The target is eL20, a protein of the large ribosomal subunit in archaea.

Target sequence: MGQVSRKSMKAFRIVGHYPASKKKQGFTIDVVAPNEEDAQHRLFSHIGSRHRVQRRHIMIESISQIDPSTSTAPNVIHAFRDSITSTPTTSTDDSEE

The site spans a helix running through Glu36 to Phe44, a short helical turn holding Arg55 and Arg56, and the stretch from Ile58 to Ile63, which is mostly strand. A 77-residue minibinder faces it, mainly with its second helix.

Starting binder: PNYSLEEKVAIGREVFYNYPDSDFPSERARNIVQQMIVMIKYGDIPPEEVSDSDYPMNEAEARIFRKIRREFLRRIQ

In silico complex, binder last:
């Protein structure tokens, strides 16, 4: 039986936009995924279900792998807390002002 | 040849990743090509129906997209 060891999940920052009502709605969303393709799929599912936008109308301007510790997104913080336990600071305050 | 969806996706990835990032006139153009592969992989678009008409691209961006699409379609047919 082939075993798939737990591959490192990565954090991706995706910047883009989708059509909303009368304007384009921009987003910056951090996603946990093993690769860029899976990250895009998870983004499409997230936006499609929350905003009723067809996936082909979601435009990705940039996608980059980021260090999870630079993310304030709850899903990234949660996903990497258990694996690493060395989350730098999870308090509220990194760049509020 | 009669490729499965998984094989067609693998071909698309091979064609796409053979282009270095520097061949793309913008990061958006690269991401659109990658997005095409993702949509094919998850069944949102049949591979044979790939089109640049759904994506706002300038002329340089559309050119590389169509080049990659054409190479991909030739390899899966």

All structures and binding outcomes here are computed predictions, not assay measurements. Mutations are always in the binder, and each mutant is made from and compared with the baseline, the best design so far.

Q: Is predicted binding better after Q35L+V38Q, or not?

A: Not. It's far worse. In helix 2, Gln35 hydrogen-bonds to the backbone of target Ile58, and Val38 nestles among target Glu37, Gln40, His41 and Phe44. The mutant cannot be placed reliably. Leucine lacks the amide and glutamine makes a nonpolar contact polar, so either could be responsible.

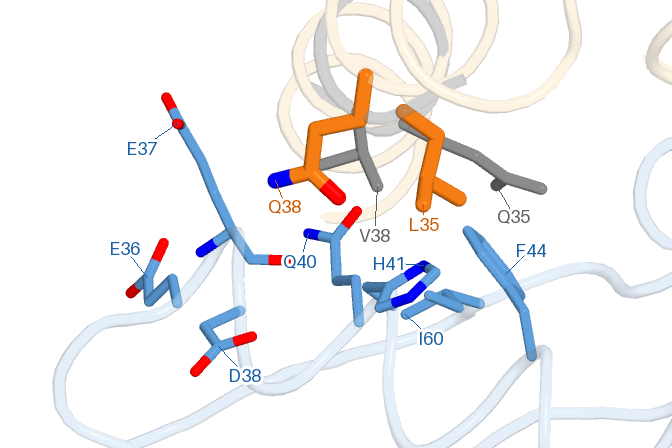
Q35L+V38Q laid onto the baseline pose near target Gln40, His41 and Phe44, with old side chains gray, new ones orange and target residues blue. Here and below, any dashes link polar atoms that lie close in one sampled model; only those that persist from model to model count as bonds in the text.

Q: Does the Q34L+P56E mutant gain or lose predicted affinity?

A: It gains affinity and becomes the baseline. In helix 2, Leu34 trades glutamine's hydrogen bonds to target Glu36 and Gln40 for packing against both and Glu37, probably using their nonpolar stems. Binder loop residue 56 leaves target Met59 and, as glutamate, forms a salt bridge with target Lys24. Binder Asn31 also picks up target Gln40 and Ile63. Either mutation may drive the gain.

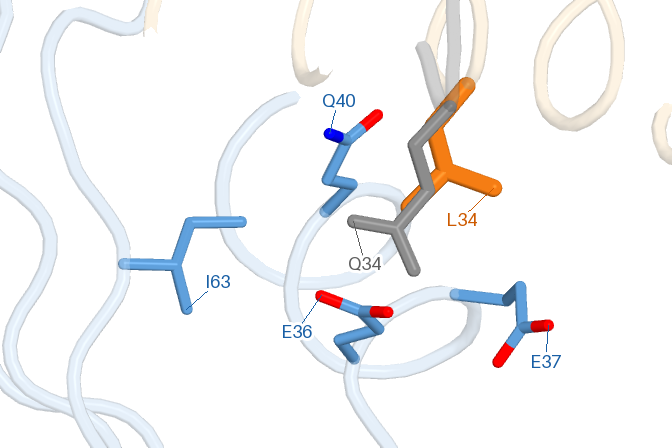
Q34L with target Glu36, Glu37 and Gln40.

Q: In what direction, if any, would R28K+Q35L move predicted binding?

A: Sharply downward. Arg28, in helix 2, lies against target Met59 and pairs with target Glu61; lysine keeps the charge but has less reach. Leu35 again removes an amide that bonds to the target's backbone. No dependable pose emerges, and the repeat casts suspicion on Q35L without isolating it.

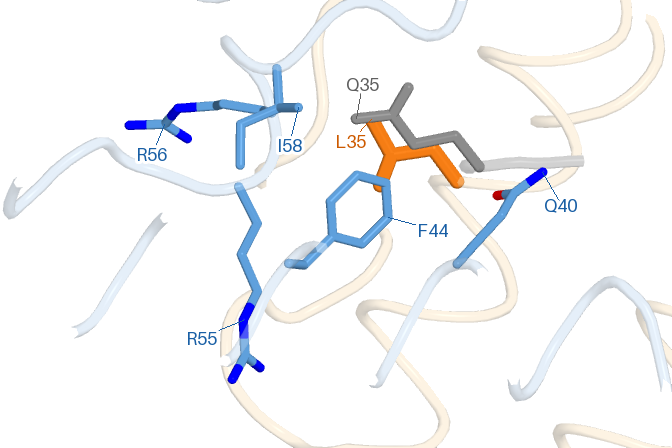
Q35L with target Phe44, Arg55 and Ile58.

Q: Does R13H+Y42L improve predicted binding, or not?

A: Not. It's worse. In helix 1, His13 keeps only a hydrogen bond and packing where arginine had a salt bridge to target Glu37, and binder Tyr17 loses its bond to that residue. Leu42, in helix 2, extends tyrosine's contact with target His41 to Phe44 and Arg55, but binder Asn31 and Ile32 lose contacts with the strand. These losses seem to outweigh the extra packing.

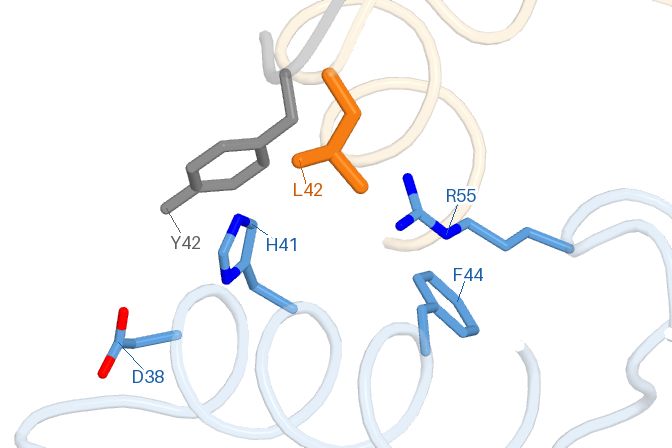
Y42L with target His41, Phe44 and Arg55.

Q: Is affinity expected to rise or fall with E27V+V38I?

A: It falls steeply, and the pose becomes uncertain. Glu27, in helix 2, touches target Ser62 and hydrogen-bonds to the backbone of target Ile63, which a valine side chain cannot do. Isoleucine may also crowd Val38's niche by target His41 and Phe44.

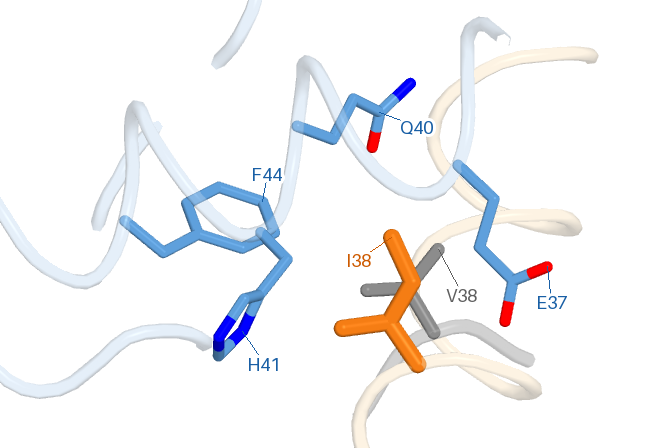
V38I with target Glu37, Gln40, His41 and Phe44.

Q: Which way, if any, does E27K+I32L shift modelled binding?

A: Downward. Lys27 gives up target Ser62 and Ile63 and only grazes target Glu61, while Leu32, in helix 2, meets target Met59 as isoleucine did. The likelier cause is position 27, since lysine cannot accept a hydrogen bond as glutamate can.

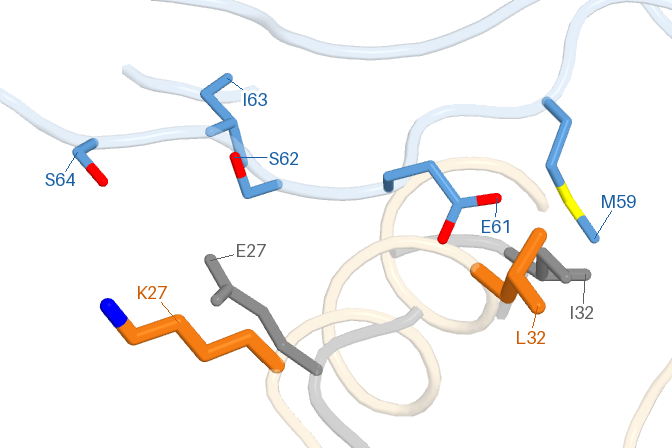
E27K+I32L with target Met59, Glu61, Ser62 and Ile63.

Q: Is binding predicted to be better after Y42P+E56S?

A: No, it's much worse, with no settled pose. Proline replaces the ring lying against target His41 and may distort helix 2. Serine, short and neutral, cannot keep the salt bridge to target Lys24.

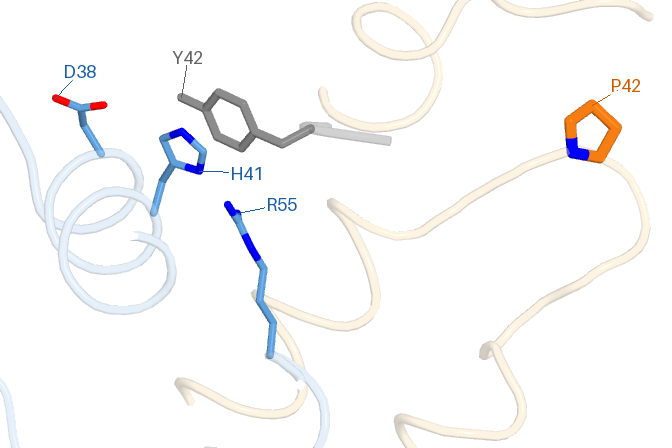
Y42P laid onto the baseline pose near target Asp38, His41 and Arg55.

Q: Does E27K+V38Q gain or lose computed affinity?

A: It loses a great deal, and its placement is unreliable. Lysine again removes the acid that bonds to target Ile63. The drop exceeds that of E27K+I32L, suggesting that a longer, polar residue is a poor match for Val38's spot beside target Phe44.

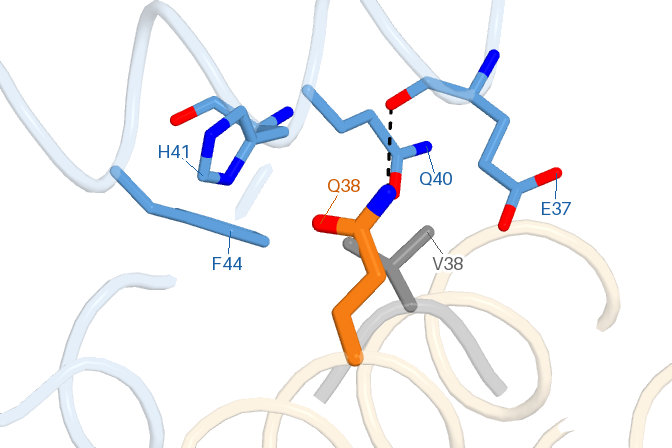
V38Q with target Glu37, Gln40, His41 and Phe44.

Q: Where would N31Y+D54Y take predicted binding?

A: Downward. Asn31, in helix 2, fits against target Ile60 and Ile63 and bonds to the backbone of target Glu61; tyrosine may be too bulky there. Changing loop residue Asp54 removes a salt bridge to target Arg56. Without a trustworthy pose, neither explanation can be checked.

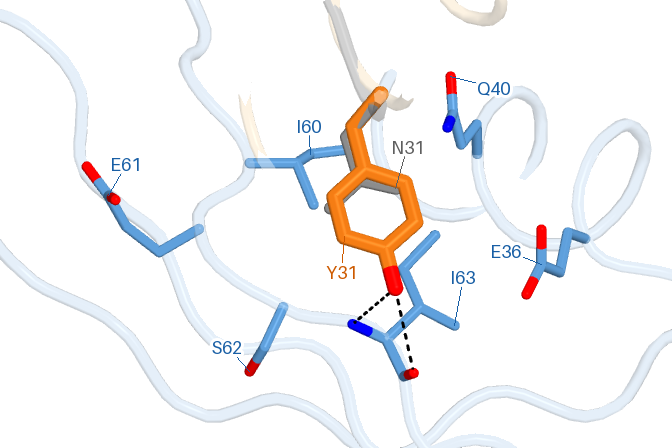
N31Y with target Gln40, Ile60, Glu61 and Ile63.

Q: Is modelled binding better with R13K+R30K, or not?

A: Not. It's far worse, and no clear pose forms. Arg13 and helix 2's Arg30 make salt bridges with target Glu37 and Glu36, respectively. Both charges survive, so arginine's reach and broad hydrogen-bonding tip may matter at one or both positions.

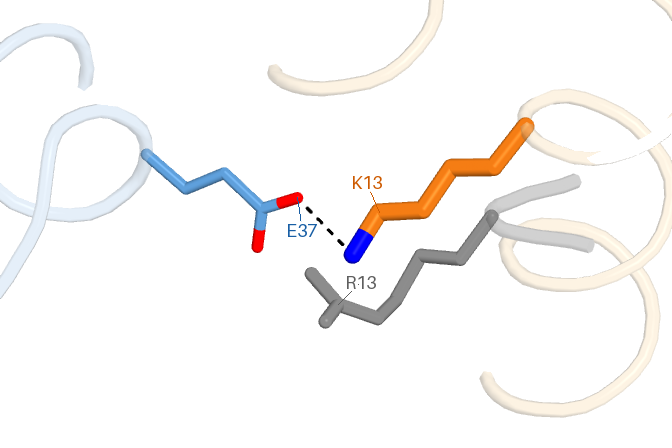
R13K with target Glu37.

Q: Does predicted affinity go up or down for D44A+E49W?

A: It goes down, leaving the pose in doubt. Alanine erases the salt bridge between binder loop residue Asp44 and target Arg55. Glu49, also in a loop, has no steady target contact in this baseline, so the contacts say little about the tryptophan.

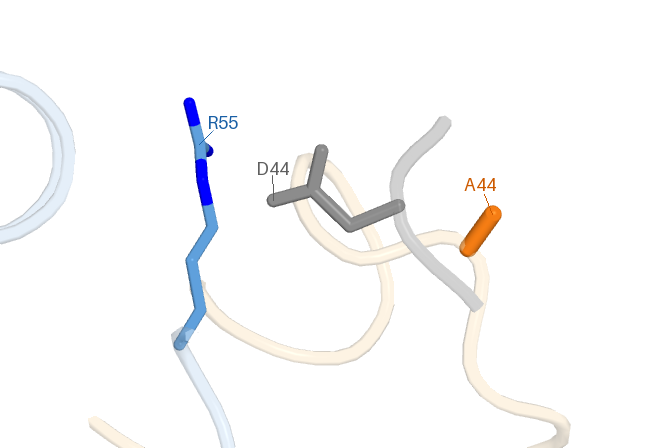
D44A with target Arg55.

Q: In what direction would L34Q+M39D move expected binding?

A: Downward, with no convincing pose. Gln34 undoes the leucine that covers target Glu36, Glu37 and Gln40. Met39, in helix 2, rests against target Arg55 and Arg56. Aspartate complements their charge, but may be too short and polar to lie along their stems.

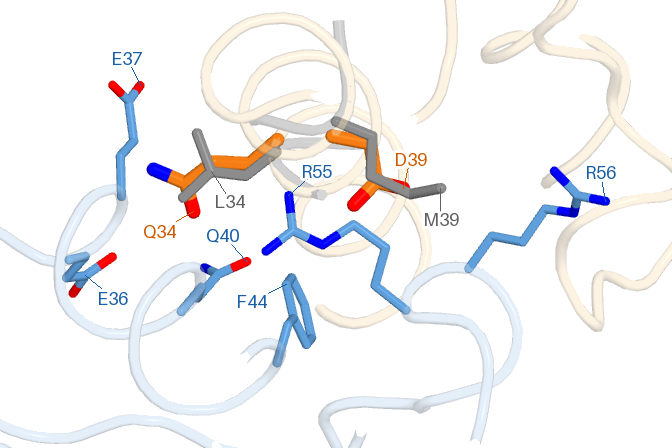
L34Q+M39D with target Glu36, Glu37, Gln40, Arg55 and Arg56.

Q: Is predicted binding better after M39L+Y42H, or not?

A: Better, yes, and this is the new baseline. Leu39 keeps methionine's contacts with target Arg55 and Arg56 and adds target Phe44, a natural partner for a nonpolar branch. His42 stays against target His41 and now hydrogen-bonds to it. Both could help, though binder Val38 slips away from target Gln40.

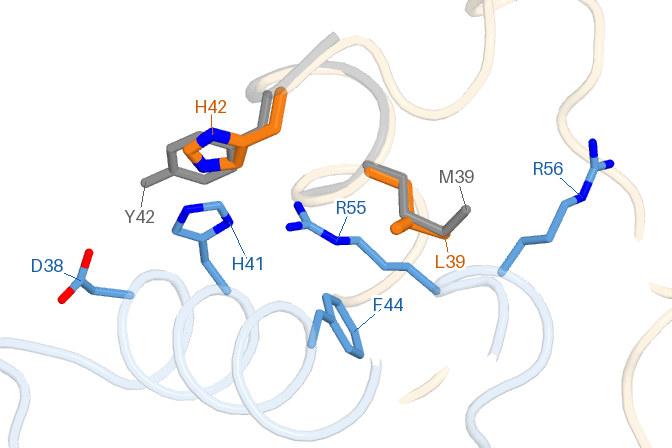
M39L+Y42H with target His41, Phe44, Arg55 and Arg56.

Q: Does I32T+Q35W gain or lose predicted affinity?

A: It gains affinity and is carried forward. Thr32 only brushes target Met59, like the isoleucine in this baseline. Trp35 loses glutamine's bond to the backbone of target Ile58 but keeps one to that of Arg55, and spreads across target Gln40, Leu43, Phe44, Arg55, Ile58 and Ile60. Nearby contacts rearrange, with binder Asn31 switching its bond from target Glu61 to Ile60. Tryptophan is the probable contributor, though untested alone: unlike leucine, it can both fill this largely nonpolar hollow and donate a hydrogen bond.

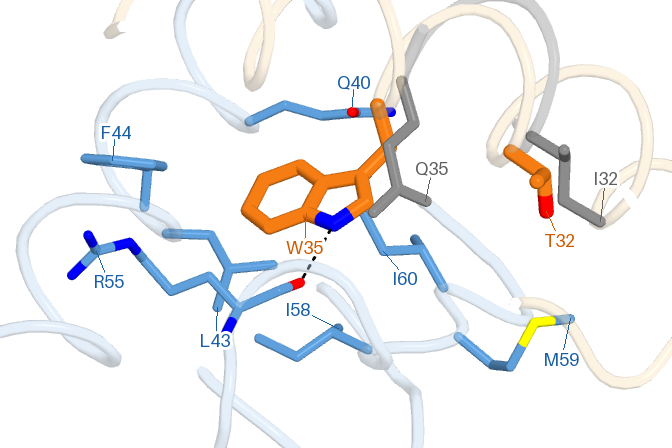
I32T+Q35W with target Leu43, Phe44, Ile58, Met59 and Ile60.

Q: Which way would L39F+Y55Q push computed binding?

A: Far downward, with no reliable placement. Phenylalanine may overfill Leu39's space among target Phe44, Arg55 and Arg56. Binder loop residue Tyr55 lies against target Arg56 and Met59 and bonds to the former's backbone, a job for which glutamine lacks the flat surface.

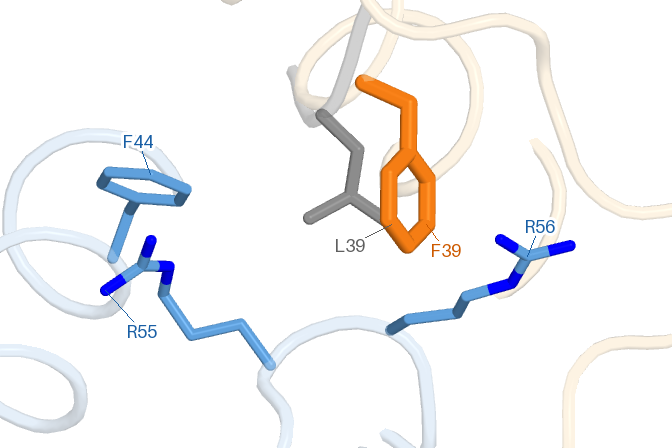
L39F laid onto the baseline pose near target Phe44, Arg55 and Arg56.

Q: Is binding expected to improve after R28D+L34F?

A: No, it's far worse, and the pose is unresolved. Asp28 replaces the salt-bridge partner of target Glu61 with a like charge. Phenylalanine may also be too large for Leu34's seat against target Glu37 and Gln40.

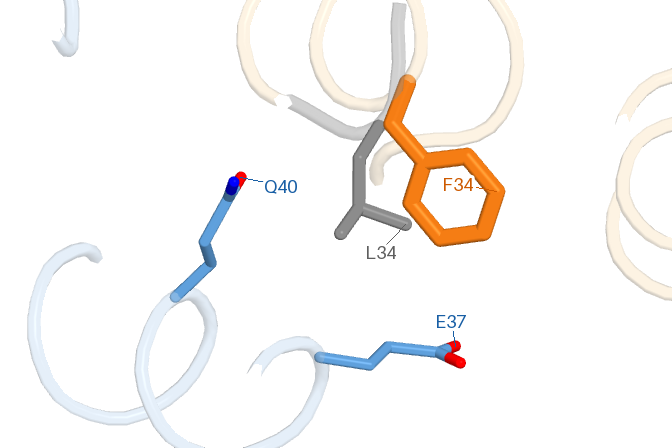
L34F laid onto the baseline pose near target Glu37 and Gln40.

Q: Does the E27A+R28E mutant gain or lose modelled affinity?

A: It loses heavily. Ala27 lets go of target Ser62 and Ile63 and just skims target Glu61. Glu28 still touches target Met59 and Glu61, but the salt bridge is gone and the two acids probably repel. Binder Trp35 also loses its packing against target Arg55.

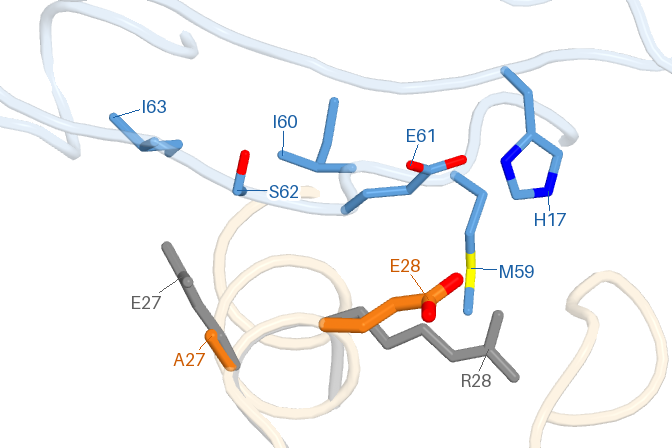
E27A+R28E with target Met59, Glu61, Ser62 and Ile63.

The best design is the last baseline, carrying I32T+Q34L+Q35W+M39L+Y42H+P56E. It has a confidently modelled interface and is predicted to bind far better than the start.

Final binder: PNYSLEEKVAIGREVFYNYPDSDFPSERARNTVLWMIVLIKHGDIPPEEVSDSDYEMNEAEARIFRKIRREFLRRIQ

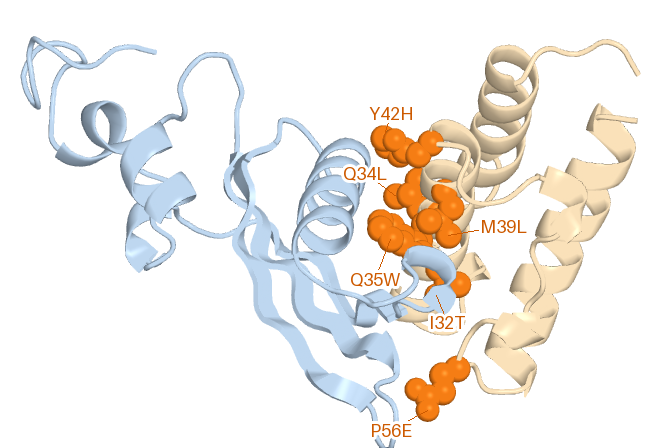
The final complex, with the target pale blue, the binder pale orange and side chains that differ from the start as orange spheres.

Because mutations came in pairs, preferences at single positions are inferences. The predictions favor a mostly nonpolar core on binder helix 2: Trp35 in the hollow by target Leu43, Phe44, Ile58 and Ile60, flanked by medium-sized Leu34 and Leu39 and small Val38. Compact Asn31 bonds to the target strand, and His42 to target His41.

Around that core, they favor matched charges. Binder Arg13, Arg30 and Arg28 meet target Glu37, Glu36 and Glu61, respectively. Binder Asp44 meets target Arg55, binder Glu49 and Asp54 meet target Arg56, and binder Glu56 meets target Lys24. Binder Glu27 and Tyr55 add hydrogen bonds to the target's backbone.

On this evidence, the binder should avoid leucine at 35, longer or bulkier residues at 31 and 38, phenylalanine at 34 or 39, aspartate at 39 and proline at 42. The predictions also disfavor removing Glu27 or the loop acids, swapping the interface arginines even for lysine, and placing an acid opposite target Glu61.